The binder, a nanobody, covers a mostly helical surface on the B5 domain of the phenylalanine--tRNA ligase beta subunit from Thermotoga maritima. One helix offers basic and hydrophobic side chains before turning into a loop, and a neighboring helix adds an acidic patch. All structures and binding effects described here are computed, not measured.

Target sequence: IEPKKVMLRKARIEKILGTKVEEPGDILRRLEFQVEDRGDSYEVLVPTFRPDVEREIDLIEEIGRIYGYEKVES

Starting nanobody: QVQLVESGGGLVQPGGSLRLSCAASGSLSRRNLVGWYRQAPGEQRESVASMNMFGFENYADSVKGRFTISRDNAKNTVALQMNSLKPEDTAVYYCHAIVIGYDDDEEYWGQGTQVTVSS

Modelled complex:
Amino acid sequence: IEPKKVMLRKARIEKILGTKVEEPGDILRRLEFQVEDRGDSYEVLVPTFRPDVEREIDLIEEIGRIYGYEKVES
Amino acid sequence: QVQLVESGGGLVQPGGSLRLSCAASGSLSRRNLVGWYRQAPGEQRESVASMNMFGFENYADSVKGRFTISRDNAKNTVALQMNSLKPEDTAVYYCHAIVIGYDDDEEYWGQGTQVTVSS
């Protein structure tokens, strides 16, 4: 069984979360996603233990959840 | 289909306060971003405050500490409390919402409410 591949548009992250997120690819890597920077987008391989992550919006939700937690902790 | 209707604008003296309210008709769904923009004559429309689907607030530097966004999902409303108002806050204020889909987003705007801060 291969990991799902999901494309993640960089511009959509900021649009949906309402704020600029520094290094969103690194946030995903800490969650064990494989992330390759393709310029305007990331190519993301979803770990097989995350069947709940299927679409671009699911990745953006993961980024937003972690970013918001870290901002409050700072 | 969502309609946004603002209320609460008006004329206020410097240092005063106003509370803007935005009523949404229709479903914003679980995934949304809501907020307020403003536009002064001759200026570009600018974001003032927003609240994302996680409840995290973001503010323009010029209003931090003076403005507070809030929302009531049960009443389907968004509010902006504006304190310590300055003449430079004079603008038309617009309620804004993004309803987030899988690949597409739908943006909705209110018609705007005038806020004037003057002696």

Numbering runs sequentially along each chain rather than following an antibody scheme. Initially, the binder's CDR1 loop faces the target's acidic D58 and E61, CDR2 lies across target L17, G18 and the helix from E61 to G68, and CDR3 reaches target R12, K15, I16 and I57. Every mutation is in the binder, and each variant is compared with its parent, the best design so far.

## F56→M and I100→V

With F56→M and I100→V, the nanobody is predicted to bind more strongly than the starting design. In CDR2, F56 rests on target G68, while the flexible methionine also reaches Y67. In CDR3, the smaller valine keeps isoleucine's contacts with target I16 and I57. Either change could supply the gain, and both carry forward.

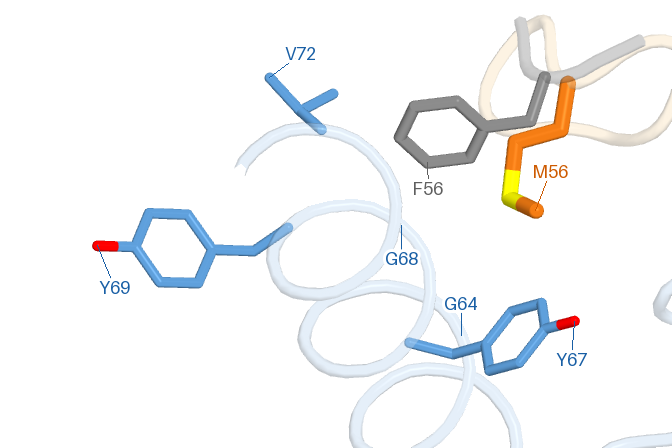
F56→M near target Y67 and G68, with the old side chain gray, the new one orange and target residues blue. Each close-up shows one of several predicted models, with close polar atoms joined by dashes; the text goes by what most predictions agree on, which may be fewer bonds.

## S29→G and D105→Y

The S29→G, D105→Y mutant should bind more tightly than its parent. Binder position 29, in CDR1, makes no lasting contact either way. In CDR3, tyrosine trades aspartate's salt bridges to target R12 and K15 for packing against them, plausibly along their long carbon stems. The gain comes despite CDR3 losing backbone hydrogen bonds to target R9 and R12. Both mutations stay.

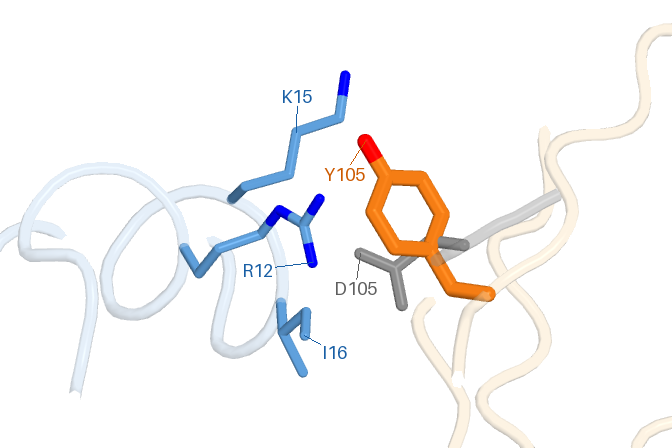
D105→Y beside target R12, K15 and I16.

## L33→F and Y105→S

In simulations, the L33→F, Y105→S variant binds far less favorably than the parent. In CDR1, phenylalanine touches target L17 as well as G18. Serine hydrogen-bonds to target R12 but gives up tyrosine's packing, and binder M56 slips off target G68. Lost packing, crowding at position 33 or both may be responsible, and the parent stands.

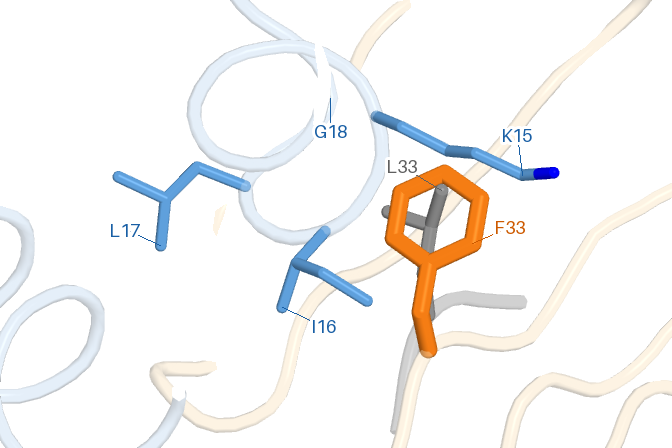
L33→F beside target L17 and G18.

## V100→Y and Y105→D

Combining V100→Y with Y105→D gives much weaker predicted binding. Y100 keeps valine's contacts and adds a hydrogen bond to the backbone of target I16. D105 recovers its salt bridges to target R12 and K15, but binder E107 loses its own to K15. Extra polar contacts evidently do not guarantee a gain, perhaps because polar groups must shed water to make them. Neither mutation is kept.

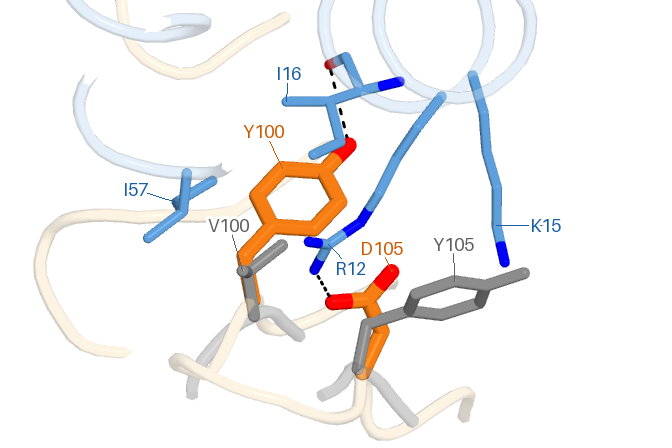
V100→Y and Y105→D among target R12, K15, I16 and I57.

## R31→K and L33→W

The R31→K, L33→W mutant should bind far less tightly, and it is dropped. In the parent, R31 lies against target I57 and forms salt bridges with D58 and E61, while binder L33 sits on target G18. The variant cannot be placed reliably on the target, so its contacts cannot explain the loss.

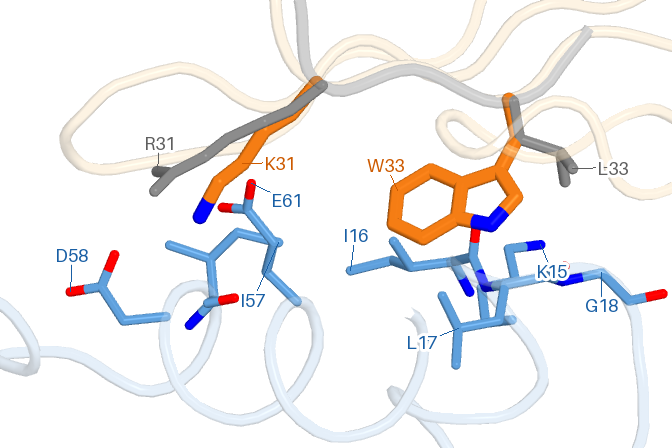
R31→K and L33→W, laid onto the parent's pose near target G18, I57, D58 and E61.

## M53→W and N58→F

In the modelled complex, M53→W with N58→F binds more favorably than the parent. Where methionine touches only target E61, tryptophan also hydrogen-bonds to it and reaches I16 and L17. Phenylalanine exchanges a hydrogen bond to the backbone of target G18 for packing on G18 and T19. These CDR2 rings plausibly bury more surface, although binder N52 stops packing against target L17. Both enter the parent.

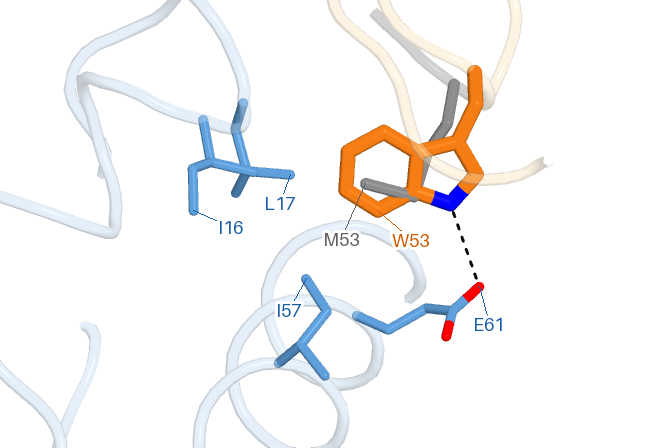
M53→W beside target I16, L17 and E61.

## F58→N and Y102→H

With F58→N and Y102→H, predicted binding is about as strong as the parent's. Asparagine keeps contact with target T19 but not G18, and histidine in CDR3 leans on target R55 as tyrosine does. Unless the effects cancel, neither original ring seems essential here. The parent is unchanged.

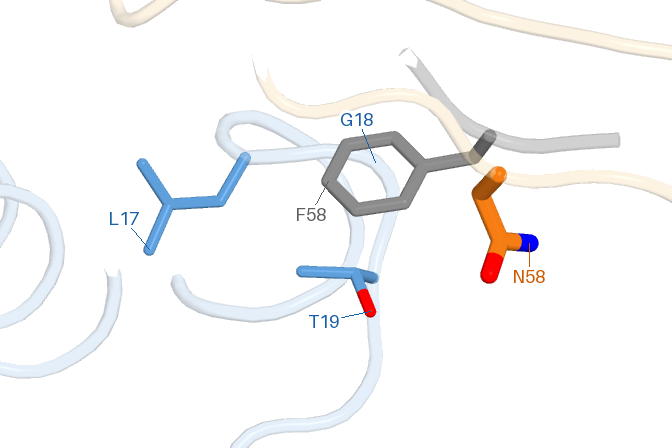
F58→N next to target G18 and T19.

## F54→Y and E107→Q

The F54→Y, E107→Q mutant is expected to bind much less tightly. In CDR2, tyrosine hydrogen-bonds to the backbone of target E61 but loses phenylalanine's packing on L17 and E61. In CDR3, neutral glutamine replaces a salt bridge to target K15 with a hydrogen bond and packing. Either loss could outweigh the packing gained elsewhere, and both mutations are discarded.

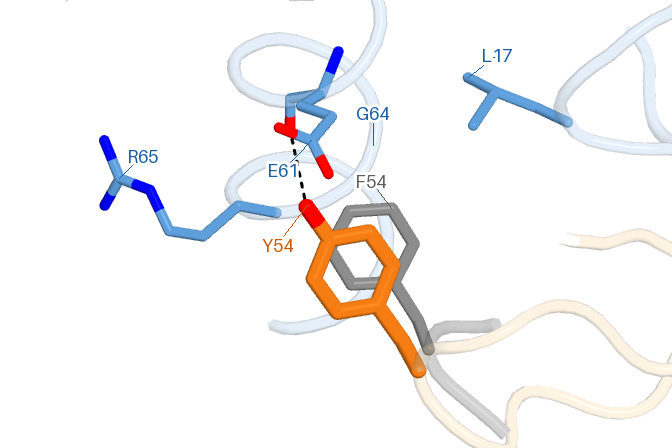
F54→Y among target L17, E61, G64 and R65.

## W53→M and Y102→H

Simulated with the target, the W53→M, Y102→H variant binds about as favorably as the parent. Methionine retains only the packing on target E61, but binder N52 settles back against target L17, and binder H102 adds a hydrogen bond to target R55. These gains may offset the missing tryptophan. The parent stays.

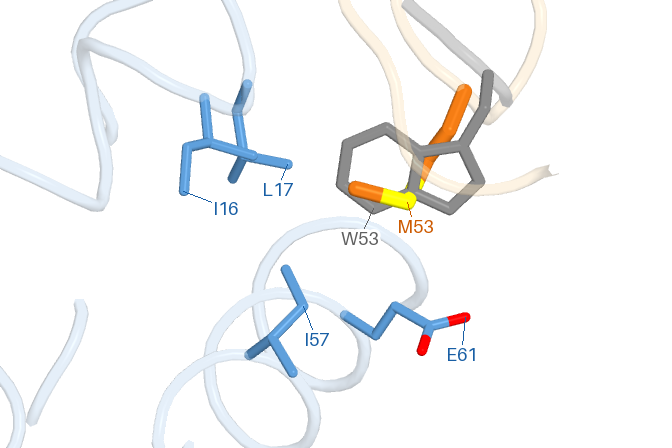
W53→M near target I16, L17 and E61.

## L33→I and V100→T

Introducing L33→I and V100→T weakens predicted binding. The branched isoleucine shifts from target G18 to I16 and L17, and binder R31 loses its salt bridge to target D58. Threonine keeps valine's contacts but brings a hydroxyl to the target's hydrophobic I16 and I57, a possible cost. Neither change carries forward.

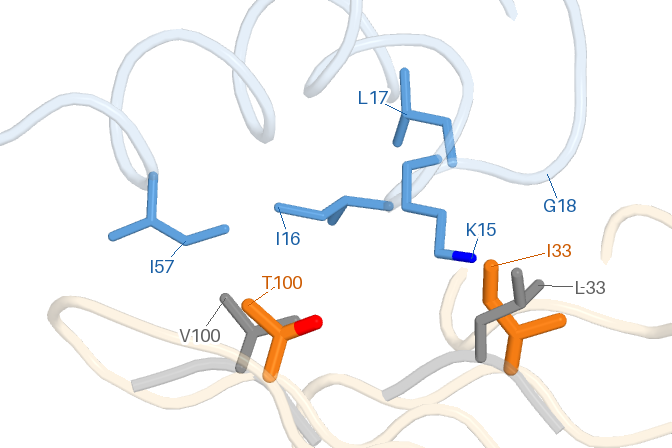
L33→I and V100→T near target I16, L17, G18 and I57.

## N32→S and Y102→H

The N32→S, Y102→H mutant should bind less tightly than the parent, and it is set aside. Binder position 32, in CDR1, has no stable target contact before or after, and histidine preserves the packing on target R55. The contacts do not explain this result.

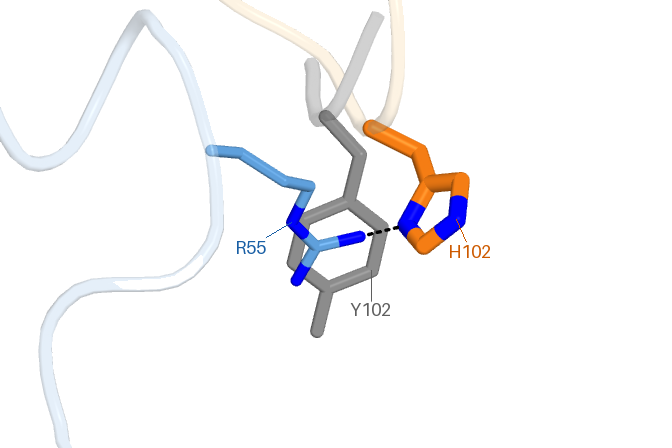
Y102→H beside target R55.

## L33→I and I98→V

In simulations, the L33→I, I98→V variant binds far less favorably and is rejected. The parent's L33 touches target G18, and its I98, in CDR3, touches target K15. Both swaps are chemically conservative, yet no dependable bound arrangement emerges, leaving the cause open.

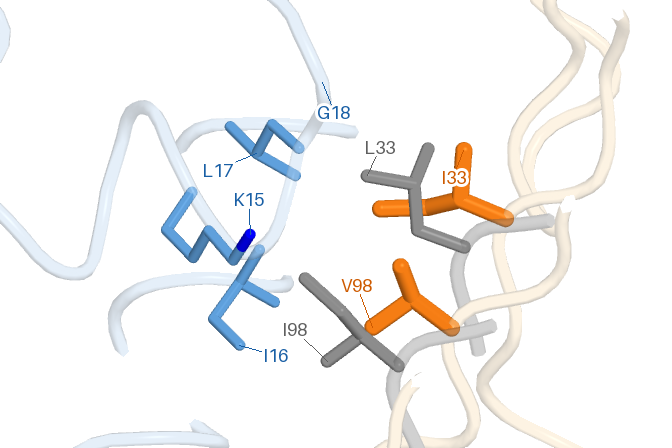
L33→I and I98→V with target K15, I16, L17 and G18.

## N32→S, F58→N and Y102→H

Together, N32→S, F58→N and Y102→H give weaker predicted binding. S32 makes no steady contact, N58 keeps only target T19, and H102 merely grazes target R55 and I57. Despite some new contacts, binder R31 leaves target I57, binder V100 leaves target I16, and binder D104 loses its salt bridge to target R12. This scattered loosening may explain the decline. The parent remains.

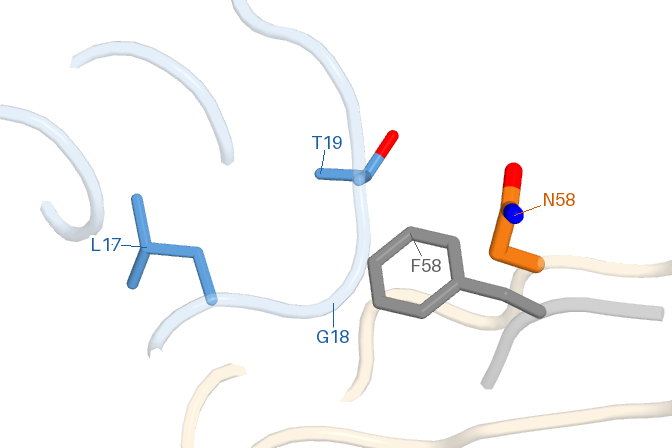
F58→N near target L17, G18 and T19.

## N32→S, W53→M and Y102→H

The N32→S, W53→M, Y102→H mutant should bind more tightly, and it becomes the parent. S32 still has no steady partner, M53 keeps only its packing on target E61, and H102 just brushes target R55. Binder D104 gains a salt bridge to target R9 and binder N52 regains packing on target L17, while other contacts disappear.

Paired only with Y102→H, W53→M is neutral and N32→S unfavorable. The benefit therefore seems to belong to the combination, for reasons the contacts leave unclear.

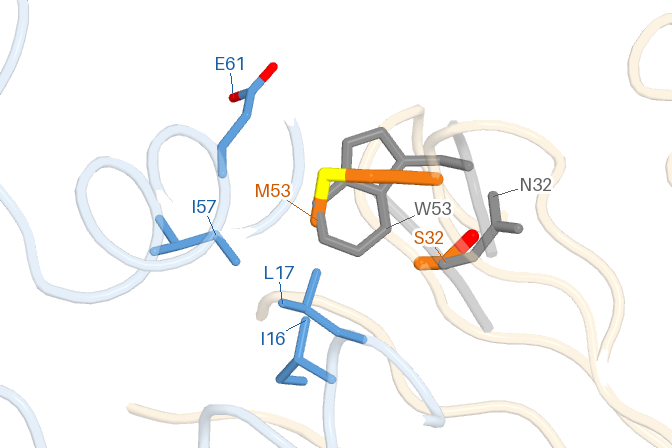
W53→M and N32→S with target I16, L17, I57 and E61.

## R31→E and I100 in place of V100

In the modelled complex, R31→E with V100→I binds far less favorably. Glutamate gains a salt bridge to target R55 but puts a negative charge beside D58 and E61, arginine's former partners. Isoleucine adds contact with target I16. Charge repulsion is the likelier cause, though neither mutation is tested alone. Both are dropped.

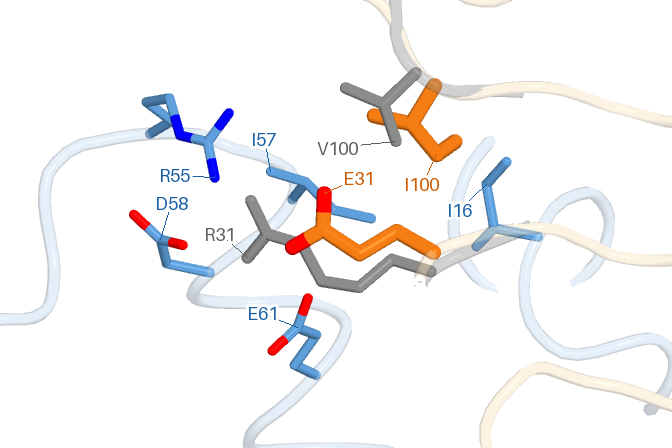
R31→E and V100→I near target I16, R55, D58 and E61.

## R31→G and I98→F

With R31→G and I98→F, predicted binding is much weaker, and the parent is retained. Glycine only skims target I16 and I57 and cannot form arginine's salt bridges. Binder R30 picks up target D58, apparently without making up the difference. Phenylalanine touches target K15 and I16 as isoleucine does, though its bulk could also contribute.

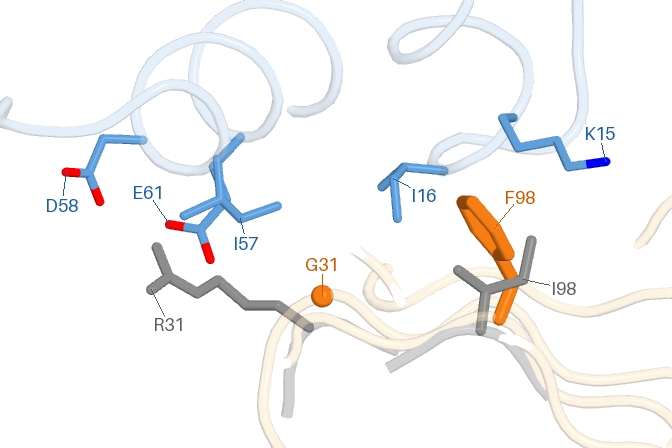
R31→G and I98→F near target K15, I16, D58 and E61.

## What this target wants

The best design carries S29→G, N32→S, F56→M, N58→F, I100→V, Y102→H and D105→Y. Its interface is modelled with confidence, and it is predicted to bind far more strongly than the starting nanobody.

Final sequence: QVQLVESGGGLVQPGGSLRLSCAASGSLGRRSLVGWYRQAPGEQRESVASMNMFGMEFYADSVKGRFTISRDNAKNTVALQMNSLKPEDTAVYYCHAIVVGHDDYEEYWGQGTQVTVSS

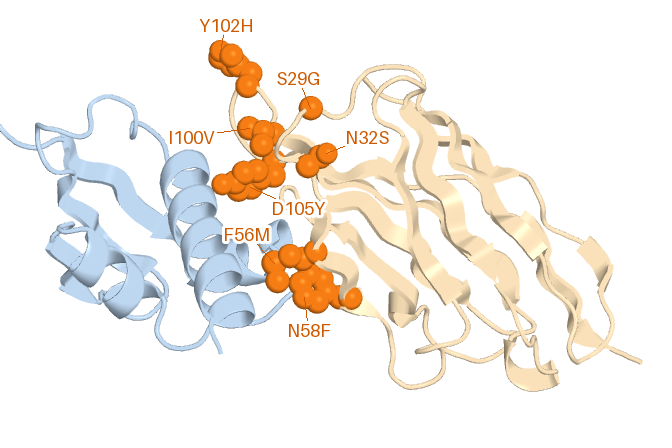
The final complex, with the target pale blue, the binder pale orange and side chains that differ from the start as orange spheres.

Because the mutations come in groups, preferences at single positions are inferences. The predictions favor matched charges: binder R31 against target D58 and E61, supported by binder R30, and binder E107 against target K15.

Around these, they favor well-fitted hydrophobic side chains. Binder L33 covers target G18, binder F54 and M56 lie along the target helix from E61 to G68, and binder I98 and V100 meet target K15, I16 and I57. Designs with tyrosine at binder position 105 fare better than those with aspartate or serine. Binder positions 53, 58 and 102 are more tolerant, depending on what else changes.

The predictions disfavor variants that replace binder R31 or L33, put tyrosine or threonine at position 100, resize I98, or add a hydroxyl to F54 while neutralizing E107.